Side-chain requirements for a nanobody against a bacterial YbaK domain protein

This site on a bacterial YbaK/aminoacyl-tRNA synthetase-associated domain-containing protein poses a mixed chemical problem. Lysine and arginine side chains lie near methionine, isoleucine and proline, so a binder must cover nonpolar surface while leaving charges paired or exposed to water. The binder here is a 116-residue nanobody. All structures and binding effects described are computed predictions, and none has been measured.

Target sequence: MSFESVKAHFKQWNREDDVMEFETLTATVEQAADTIGVIPARIAKTLSFRGEGEKAILIVAAGDAKIDNKKFRHTFGFKARMLTPDEVLEQTGHVIGGVCPFGLKNEMDVYLDVSMKRFETLFPACGSPNSAIELTCDELFQYSFAKGWVDVCKGWEEAGFRETVVVNNDRL

Starting nanobody sequence: QVQLVESGGGLVQPRGSLRLSCAASGFTDDIQVISWYRQAPGKEREMVSTIYLNDGYTNYSDSVKGRFTISRDNAKNTVYLHMNSLKPEDTAVYYCNALTWDLDPWGQGTQVTVSS

Predicted structure:
Amino acid sequence: MSFESVKAHFKQWNREDDVMEFETLTATVEQAADTIGVIPARIAKTLSFRGEGEKAILIVAAGDAKIDNKKFRHTFGFKARMLTPDEVLEQTGHVIGGVCPFGLKNEMDVYLDVSMKRFETLFPACGSPNSAIELTCDELFQYSFAKGWVDVCKGWEEAGFRETVVVNNDRL
Amino acid sequence: QVQLVESGGGLVQPRGSLRLSCAASGFTDDIQVISWYRQAPGKEREMVSTIYLNDGYTNYSDSVKGRFTISRDNAKNTVYLHMNSLKPEDTAVYYCNALTWDLDPWGQGTQVTVSS
């Protein structure tokens, strides 16, 4: 079970109890944002791509970010080609809606997109369509065994809003 | 949000042809991949054909290569599956699936029945 493999993964740092399980779905960015009560940009989505030699790669990015094909090709040297649902399950051990860089079935390269650095914490999925964990960028880097930070997305630079601004307005 | 609607299924004789349509609506600019899958009664769903919308790259399962062709009409936000030389083994519910940056919606399916 991919949720159980994620919990076992976090046991390495005694964080297995910080994995949240919800009664409602978190399978899409919109569902996760609604369920958790944060803006969509703070949902950390995990996108799966073909890598070199049929080995998959994962890119974790902010929920409002979209892959920029030109930046992707410049960074990795090959065209972006998303894995299909069956390939995602086979490569990662996770179903669509629960894909995350934790508790992976197979070794693969994990990259983090700079779109997430806008925020103090992000909410990646935890291997099921109703689970997530709140992590800082440093924690996400550590716990995902990331190879590095990349800049391969578009559409997030114009958003401008930060969740902390909304909270501060309520207090001011 | 993306919605997919399949159409074009029906009853057809062996060696006949059908064209299935997958019409996309909503935020269609976010769609990266359209795939056709099929599921026969009592069997697992299997991939039939895939088209990558950024460059038009296509892929086919071995069971349909040379008989089926996937194509796209950008003006109509519609992907087609052209099925030729149909066999009774092609009888299934056919689904289209889209991959976006955060969603993978499915259509409701369209029945294809190849009579013996």
């Amino acid at each position: 079970m991919s949720f159980e493999s994620v919990k076992a993964h976090f046991k390495q740092w005694n964080r297995e109890d910080d994995v949240m399980e919800f009664e409602t779905l978190t399978a899409t960015v919109e569902q996760a944002a609604d369920t958790i009560g944060v803006i969509p940009a703070r949902i950390a989505k995990t996108l799966s791509f073909r890598g070199e030699g049929e080995k998959a790669i994962l890119i974790v990015a902010a929920g409002d970010a979209k892959i920029d094909n030109k930046k992707f090709r410049h960074t990795f040297g090959f065209k972006a080609r998303m894995l299909t649902p069956d390939e995602v399950l086979e490569q990662t051990g996770h179903v669509i809606g629960g894909v995350c860089p934790f508790g992976l079935k197979n070794e693969m390269d994990v990259y983090l997109d700079v779109s997430m650095k806008r925020f103090e914490t992000l909410f990646p999925a935890c291997g099921s369509p109703n689970s997530a964990i709140e992590l800082t960028c440093d924690e996400l880097f550590q716990y995902s065994f990331a190879k590095g930070w990349v800049d391969v997305c578009k559409g997030w630079e114009e958003a401008g809003f930060r969740e902390t601004v909304v909270v501060n307005n309520d207090r001011l | 949000q993306v919605q997919l609607v399949e159409s074009g299924g029906g009853l057809v004789q062996p060696r006949g042809s059908l064209r299935l349509s997958c019409a996309a609506s909503g935020f269609t600019d976010d769609i990266q991949v359209i795939s056709w899958y099929r599921q026969a009664p009592g069997k697992e769903r299997e991939m039939v054909s895939t088209i990558y919308l950024n460059d038009g790259y296509t892929n086919y399962s071995d069971s349909v290569k040379g008989r089926f062709t996937i194509s796209r009409d950008n003006a109509k936000n519609t992907v087609y599956l052209h099925m030729n030389s149909l066999k009774p083994e092609d009888t299934a519910v056919y689904y289209c699936n889209a991959l976006t940056w955060d969603l993978d919606p499915w259509g409701q399916g369209t029945q294809v029945t190849v009579s013996s």

Each round is compared with the reference, the best design so far. Residues are numbered sequentially along each chain, not by an antibody scheme.

Round 1. Asp30Tyr replaces a CDR1 aspartate that forms a salt bridge with target Lys66. The result is a predicted loss, and Asp30 stays. The variant cannot be placed reliably on the target, but removal of the charge pair is a likely cause.

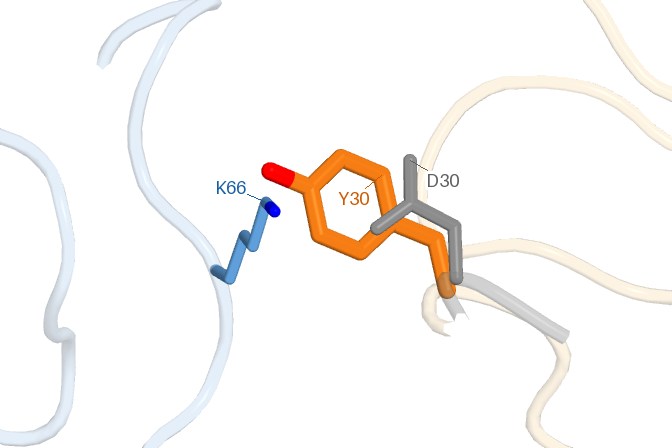
Asp30Tyr is overlaid on the earlier pose near target Lys66, with the old side chain gray, the new one orange and the target residue blue. In every panel, a dashed line is a polar contact in that particular model; the description keeps to bonds found in a majority of the models.

Round 2. Leu99Val shortens a CDR3 side chain that rests on target Met82 and Pro85. The modelled interaction gets weaker, and the substitution is set aside. No dependable pose emerges; in this sequence context, valine may cover the nonpolar patch less well.

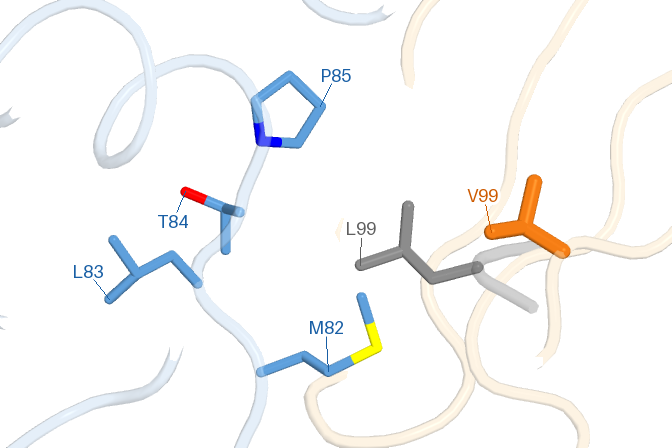
Leu99Val is shown with target Met82, Leu83, Thr84 and Pro85.

Round 3. Tyr57Phe removes the hydroxyl from a CDR2 ring lying against target Arg81. The substitution is predicted to be neutral, and the reference stands. Phenylalanine keeps the contact, suggesting that the hydroxyl contributes little.

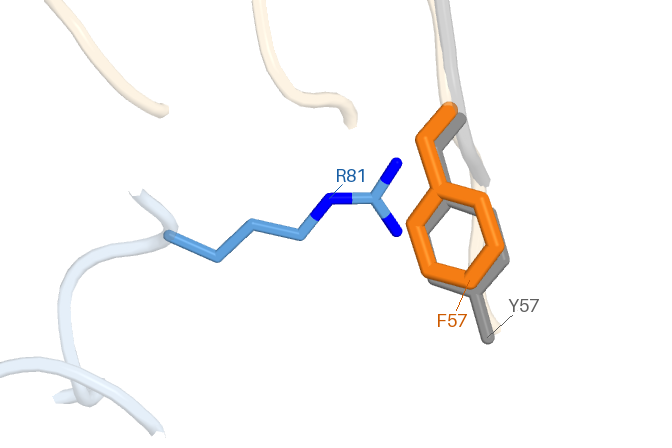
Tyr57Phe is shown beside target Arg81.

Round 4. Thr100Ser and Leu103Glu are made together in CDR3, where Thr100 grazes target Met82 and Leu103 lies against target Thr28. The modelled interface deteriorates, and neither is kept. The variant's placement is uncertain. Putting a charge at a packing contact could be costly, but the two effects cannot be separated.

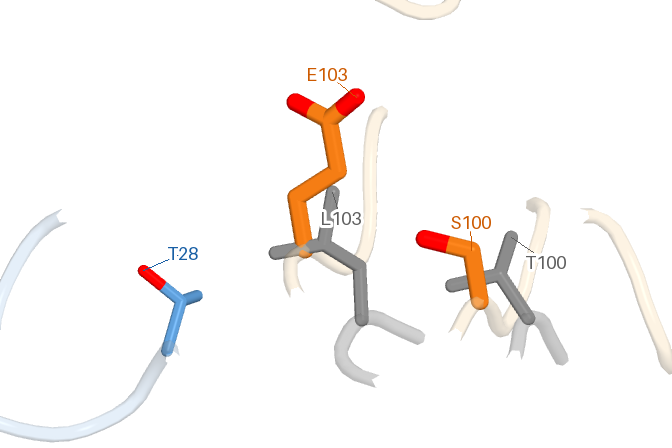
Thr100Ser and Leu103Glu are shown with target Thr28.

Round 5. Asp55Asn neutralizes a CDR2 carboxylate that pairs with target Lys79 and Arg81. It is predicted to be deleterious, so Asp55 remains. There is no reliable pose to inspect, but the two side chains are similar in size, which points to the lost charge.

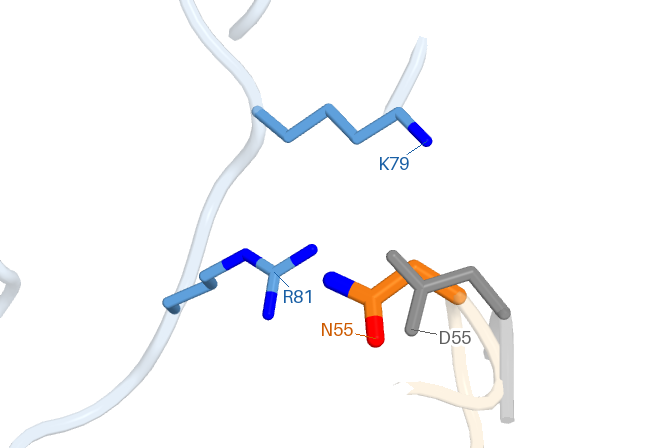
Asp55Asn is overlaid on the earlier pose with target Lys79 and Arg81.

Round 6. Asn54Asp adds a charge at a CDR2 position in marginal contact with target Asn69 and Ala80. A predicted gain follows, and the variant becomes the reference. Asp54 forms a salt bridge with target Lys79, while framework residues Tyr37 and Trp106 gain contacts with target Asp86 and Pro85, respectively. Another acid probably complements this basic patch.

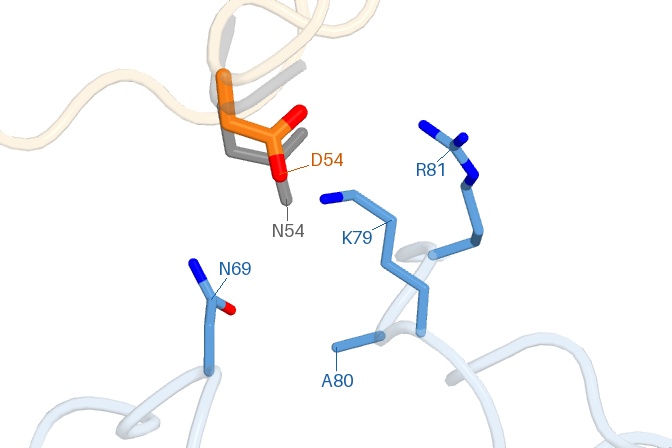
Asn54Asp is shown among target Asn69, Lys79, Ala80 and Arg81.

Round 7. Val33Tyr enlarges a CDR1 residue that only brushes target Met82. The predicted loss is large, and Val33 is retained. No binding arrangement is well supported; the ring may crowd the interface or the nanobody's own loops.

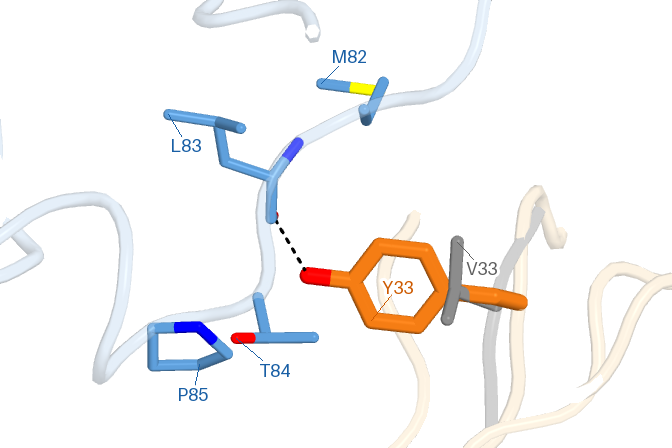
Val33Tyr is shown with the target segment from Met82 to Pro85.

Round 8. Asp102Val makes a CDR3 residue that contacts target Val29 nonpolar. The modelled interaction gets much weaker, leaving the reference unchanged. Without a trustworthy pose the cause is unclear, although aspartate may support a loop shape that branched valine disfavors.

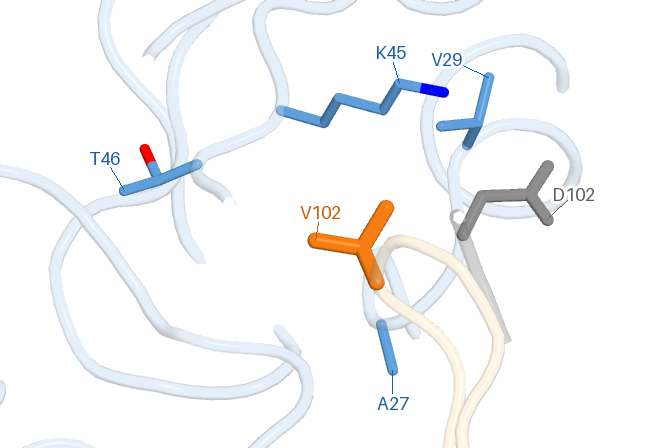
Asp102Val is shown with target Ala27, Val29, Lys45 and Thr46.

Round 9. Leu99Val is made again, now in the reference carrying Asp54, where Leu99 touches target Met82, Thr84 and Pro85. The modelled interface improves, and the substitution is carried forward. Val99 keeps only Met82, but elsewhere Asp54 gains a salt bridge to target Arg81, Asn97 meets target Pro85, and Asp102 meets target Thr28. The smaller residue may let its neighbors settle closer. Only Asn54Asp distinguishes this background from that of round 2, so the benefit appears to depend on it.

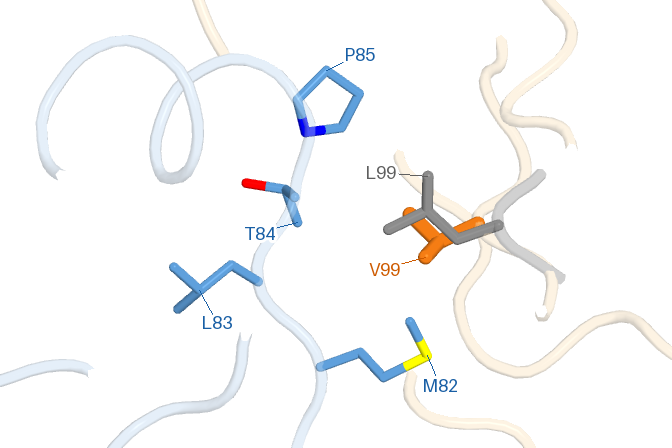
Leu99Val is shown alongside target Met82, Leu83, Thr84 and Pro85.

Round 10. Tyr52Val and Asn59Leu alter CDR2 together. Tyr52 lies against target Arg81 and hydrogen-bonds to the backbone of target Met82, whereas Asn59 scarcely reaches target Arg50. The pair is predicted to be strongly deleterious and is dropped. Losing the tyrosine contacts is a plausible cause, but the pose is unresolved and Asn59Leu may contribute.

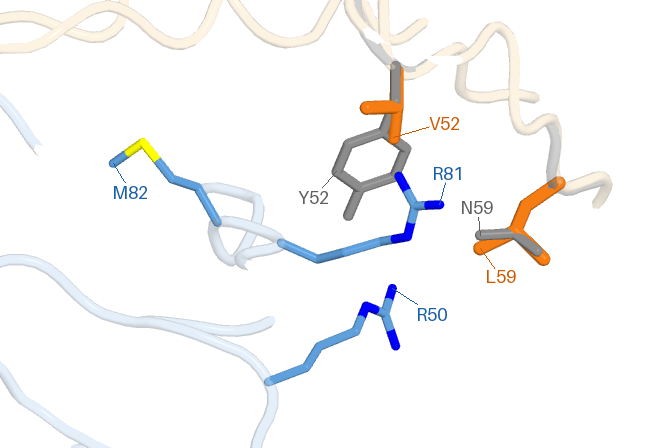
Tyr52Val and Asn59Leu are overlaid on the earlier pose with target Arg50, Arg81 and Met82.

Round 11. Tyr52Trp enlarges the ring that engages target Arg81 and Met82, while Asp104Glu lengthens a CDR3 acid resting on target Ile96. Together they give a predicted loss and are not adopted. Both positions keep their contacts; Trp52 and Thr50 also reach target Thr84, and Val99 reaches target Pro85. However, the binder loses the Tyr37 hydrogen bond to target Asp86, the Asp54 salt bridge to Arg81 and the Asn97 contact with Pro85. Added bulk at either position may shift the binder away from these partners.

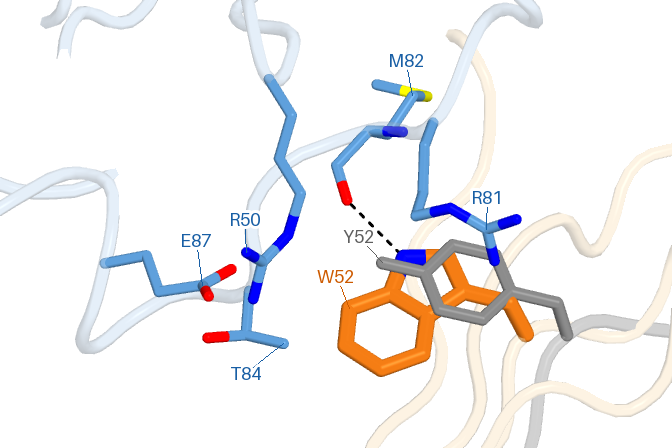
Tyr52Trp is shown with target Arg50, Arg81, Met82, Thr84 and Glu87.

Round 12. Trp101His puts a smaller, more polar ring at a CDR3 position that sits against target Lys66, Ile67 and Met82. Predicted binding is essentially unchanged, and the reference keeps Trp101. Histidine holds the same contacts and adds a hydrogen bond to the Ile67 backbone, which may offset its smaller nonpolar surface.

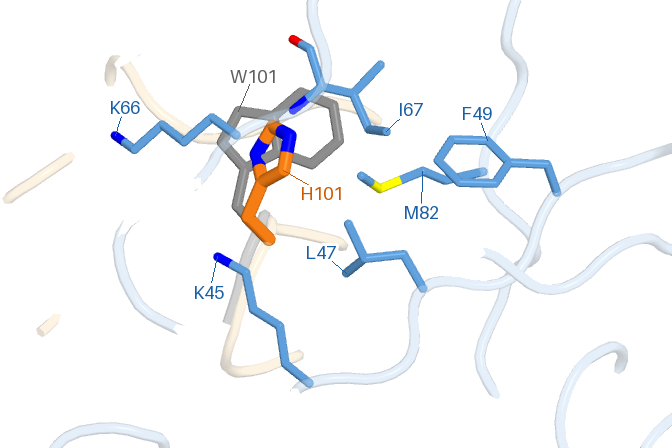
Trp101His is shown with target Lys45, Leu47, Phe49, Lys66, Ile67 and Met82.

Round 13. Trp101Phe and Asp104Ala shrink two CDR3 residues, the first touching target Lys66, Ile67 and Met82, the second target Ile96. The modelled interaction gets much stronger, and both enter the reference. The new residues keep those partners, and Val99 gains contact with target Pro85. Phenylalanine may fit more easily, and alanine may avoid the cost of desolvating an acid against isoleucine. Neither substitution is tested alone, so the credit cannot be assigned.

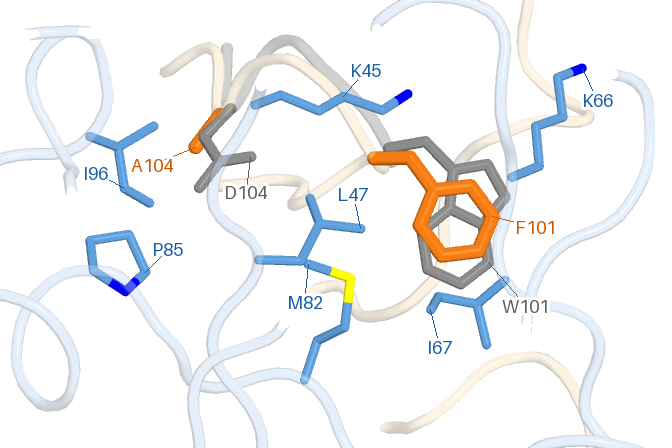
Trp101Phe and Asp104Ala are shown with target residues including Lys66, Ile67, Met82, Pro85 and Ile96.

Round 14. Asn97Met replaces a short CDR3 amide next to target Pro85 with a longer nonpolar chain. A large predicted loss results, and Asn97 stays. The variant has no well-defined pose; there may be too little room for methionine, or the amide may help organize the loop.

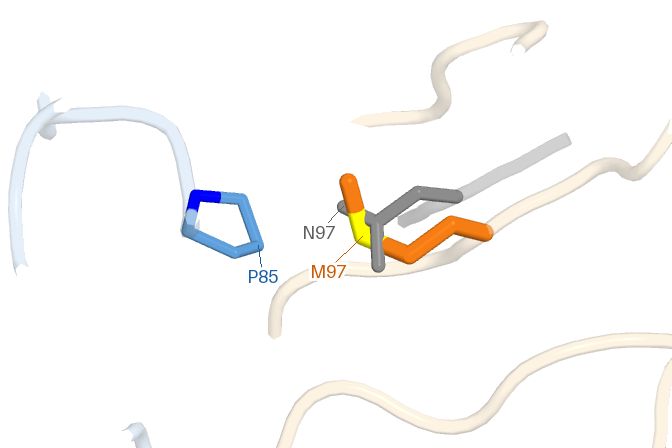
Asn97Met is shown beside target Pro85.

Round 15. Thr100Leu enlarges the CDR3 residue that skims target Met82. It is predicted to be deleterious and is not kept. Leucine makes the same faint contact, so the contacts do not explain the result.

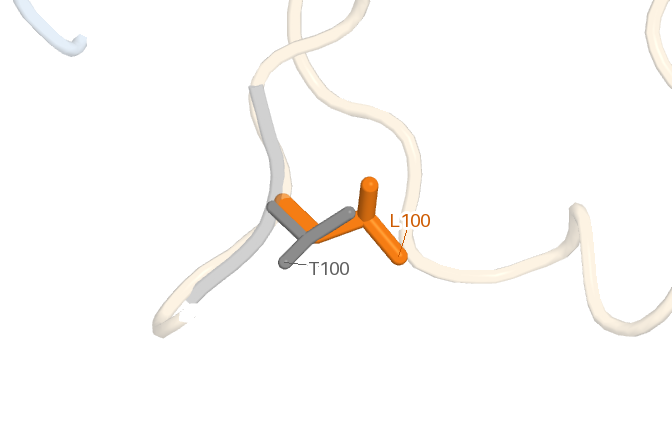
Thr100Leu is shown with no target residue near enough to be drawn.

The best design overall is the reference from round 13, carrying Asn54Asp, Leu99Val, Trp101Phe and Asp104Ala. It shows a large predicted gain over the start, and its interface is modelled with confidence.

Final nanobody sequence: QVQLVESGGGLVQPRGSLRLSCAASGFTDDIQVISWYRQAPGKEREMVSTIYLDDGYTNYSDSVKGRFTISRDNAKNTVYLHMNSLKPEDTAVYYCNAVTFDLAPWGQGTQVTVSS

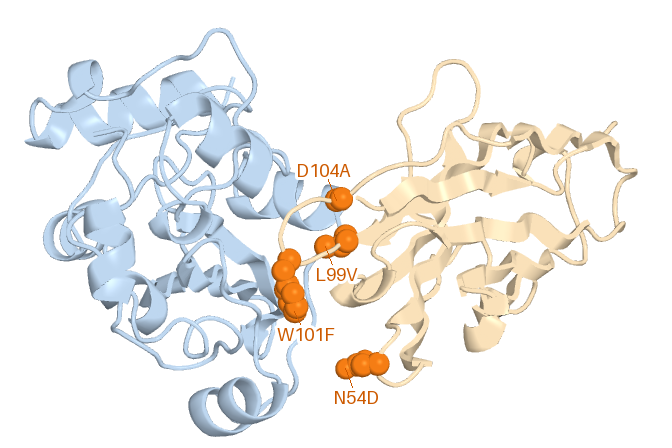
The final complex is shown with the target pale blue, the binder pale orange and the side chains that differ from the start as orange spheres.

The predictions favor acids facing the target's basic residues: binder Asp30 at Lys66, Asp54 at Lys79 and Asp55 at Arg81. Rings also lie against target Arg81, with tyrosine preferred at binder position 52, where it bonds to the target's Met82 backbone, and either tyrosine or phenylalanine accepted at 57.

In CDR3 they favor a set of modestly sized nonpolar residues. Binder Val99 suits target Met82 and Pro85 when Asp54 is present, and Phe101 against target Lys66, Ile67 and Met82 is favored in combination with Ala104 against target Ile96. Binder Asn97, Thr100, Asp102 and Leu103 are best left as they are, and framework Tyr37 and Trp106 extend the interface over target Asp86 and Pro85.

The predictions argue against neutralizing the paired acids, adding bulk at binder positions 33, 97 or 100, and assuming that a nonpolar neighbor always calls for a nonpolar side chain, since Asp102Val and Asn97Met both give large predicted losses.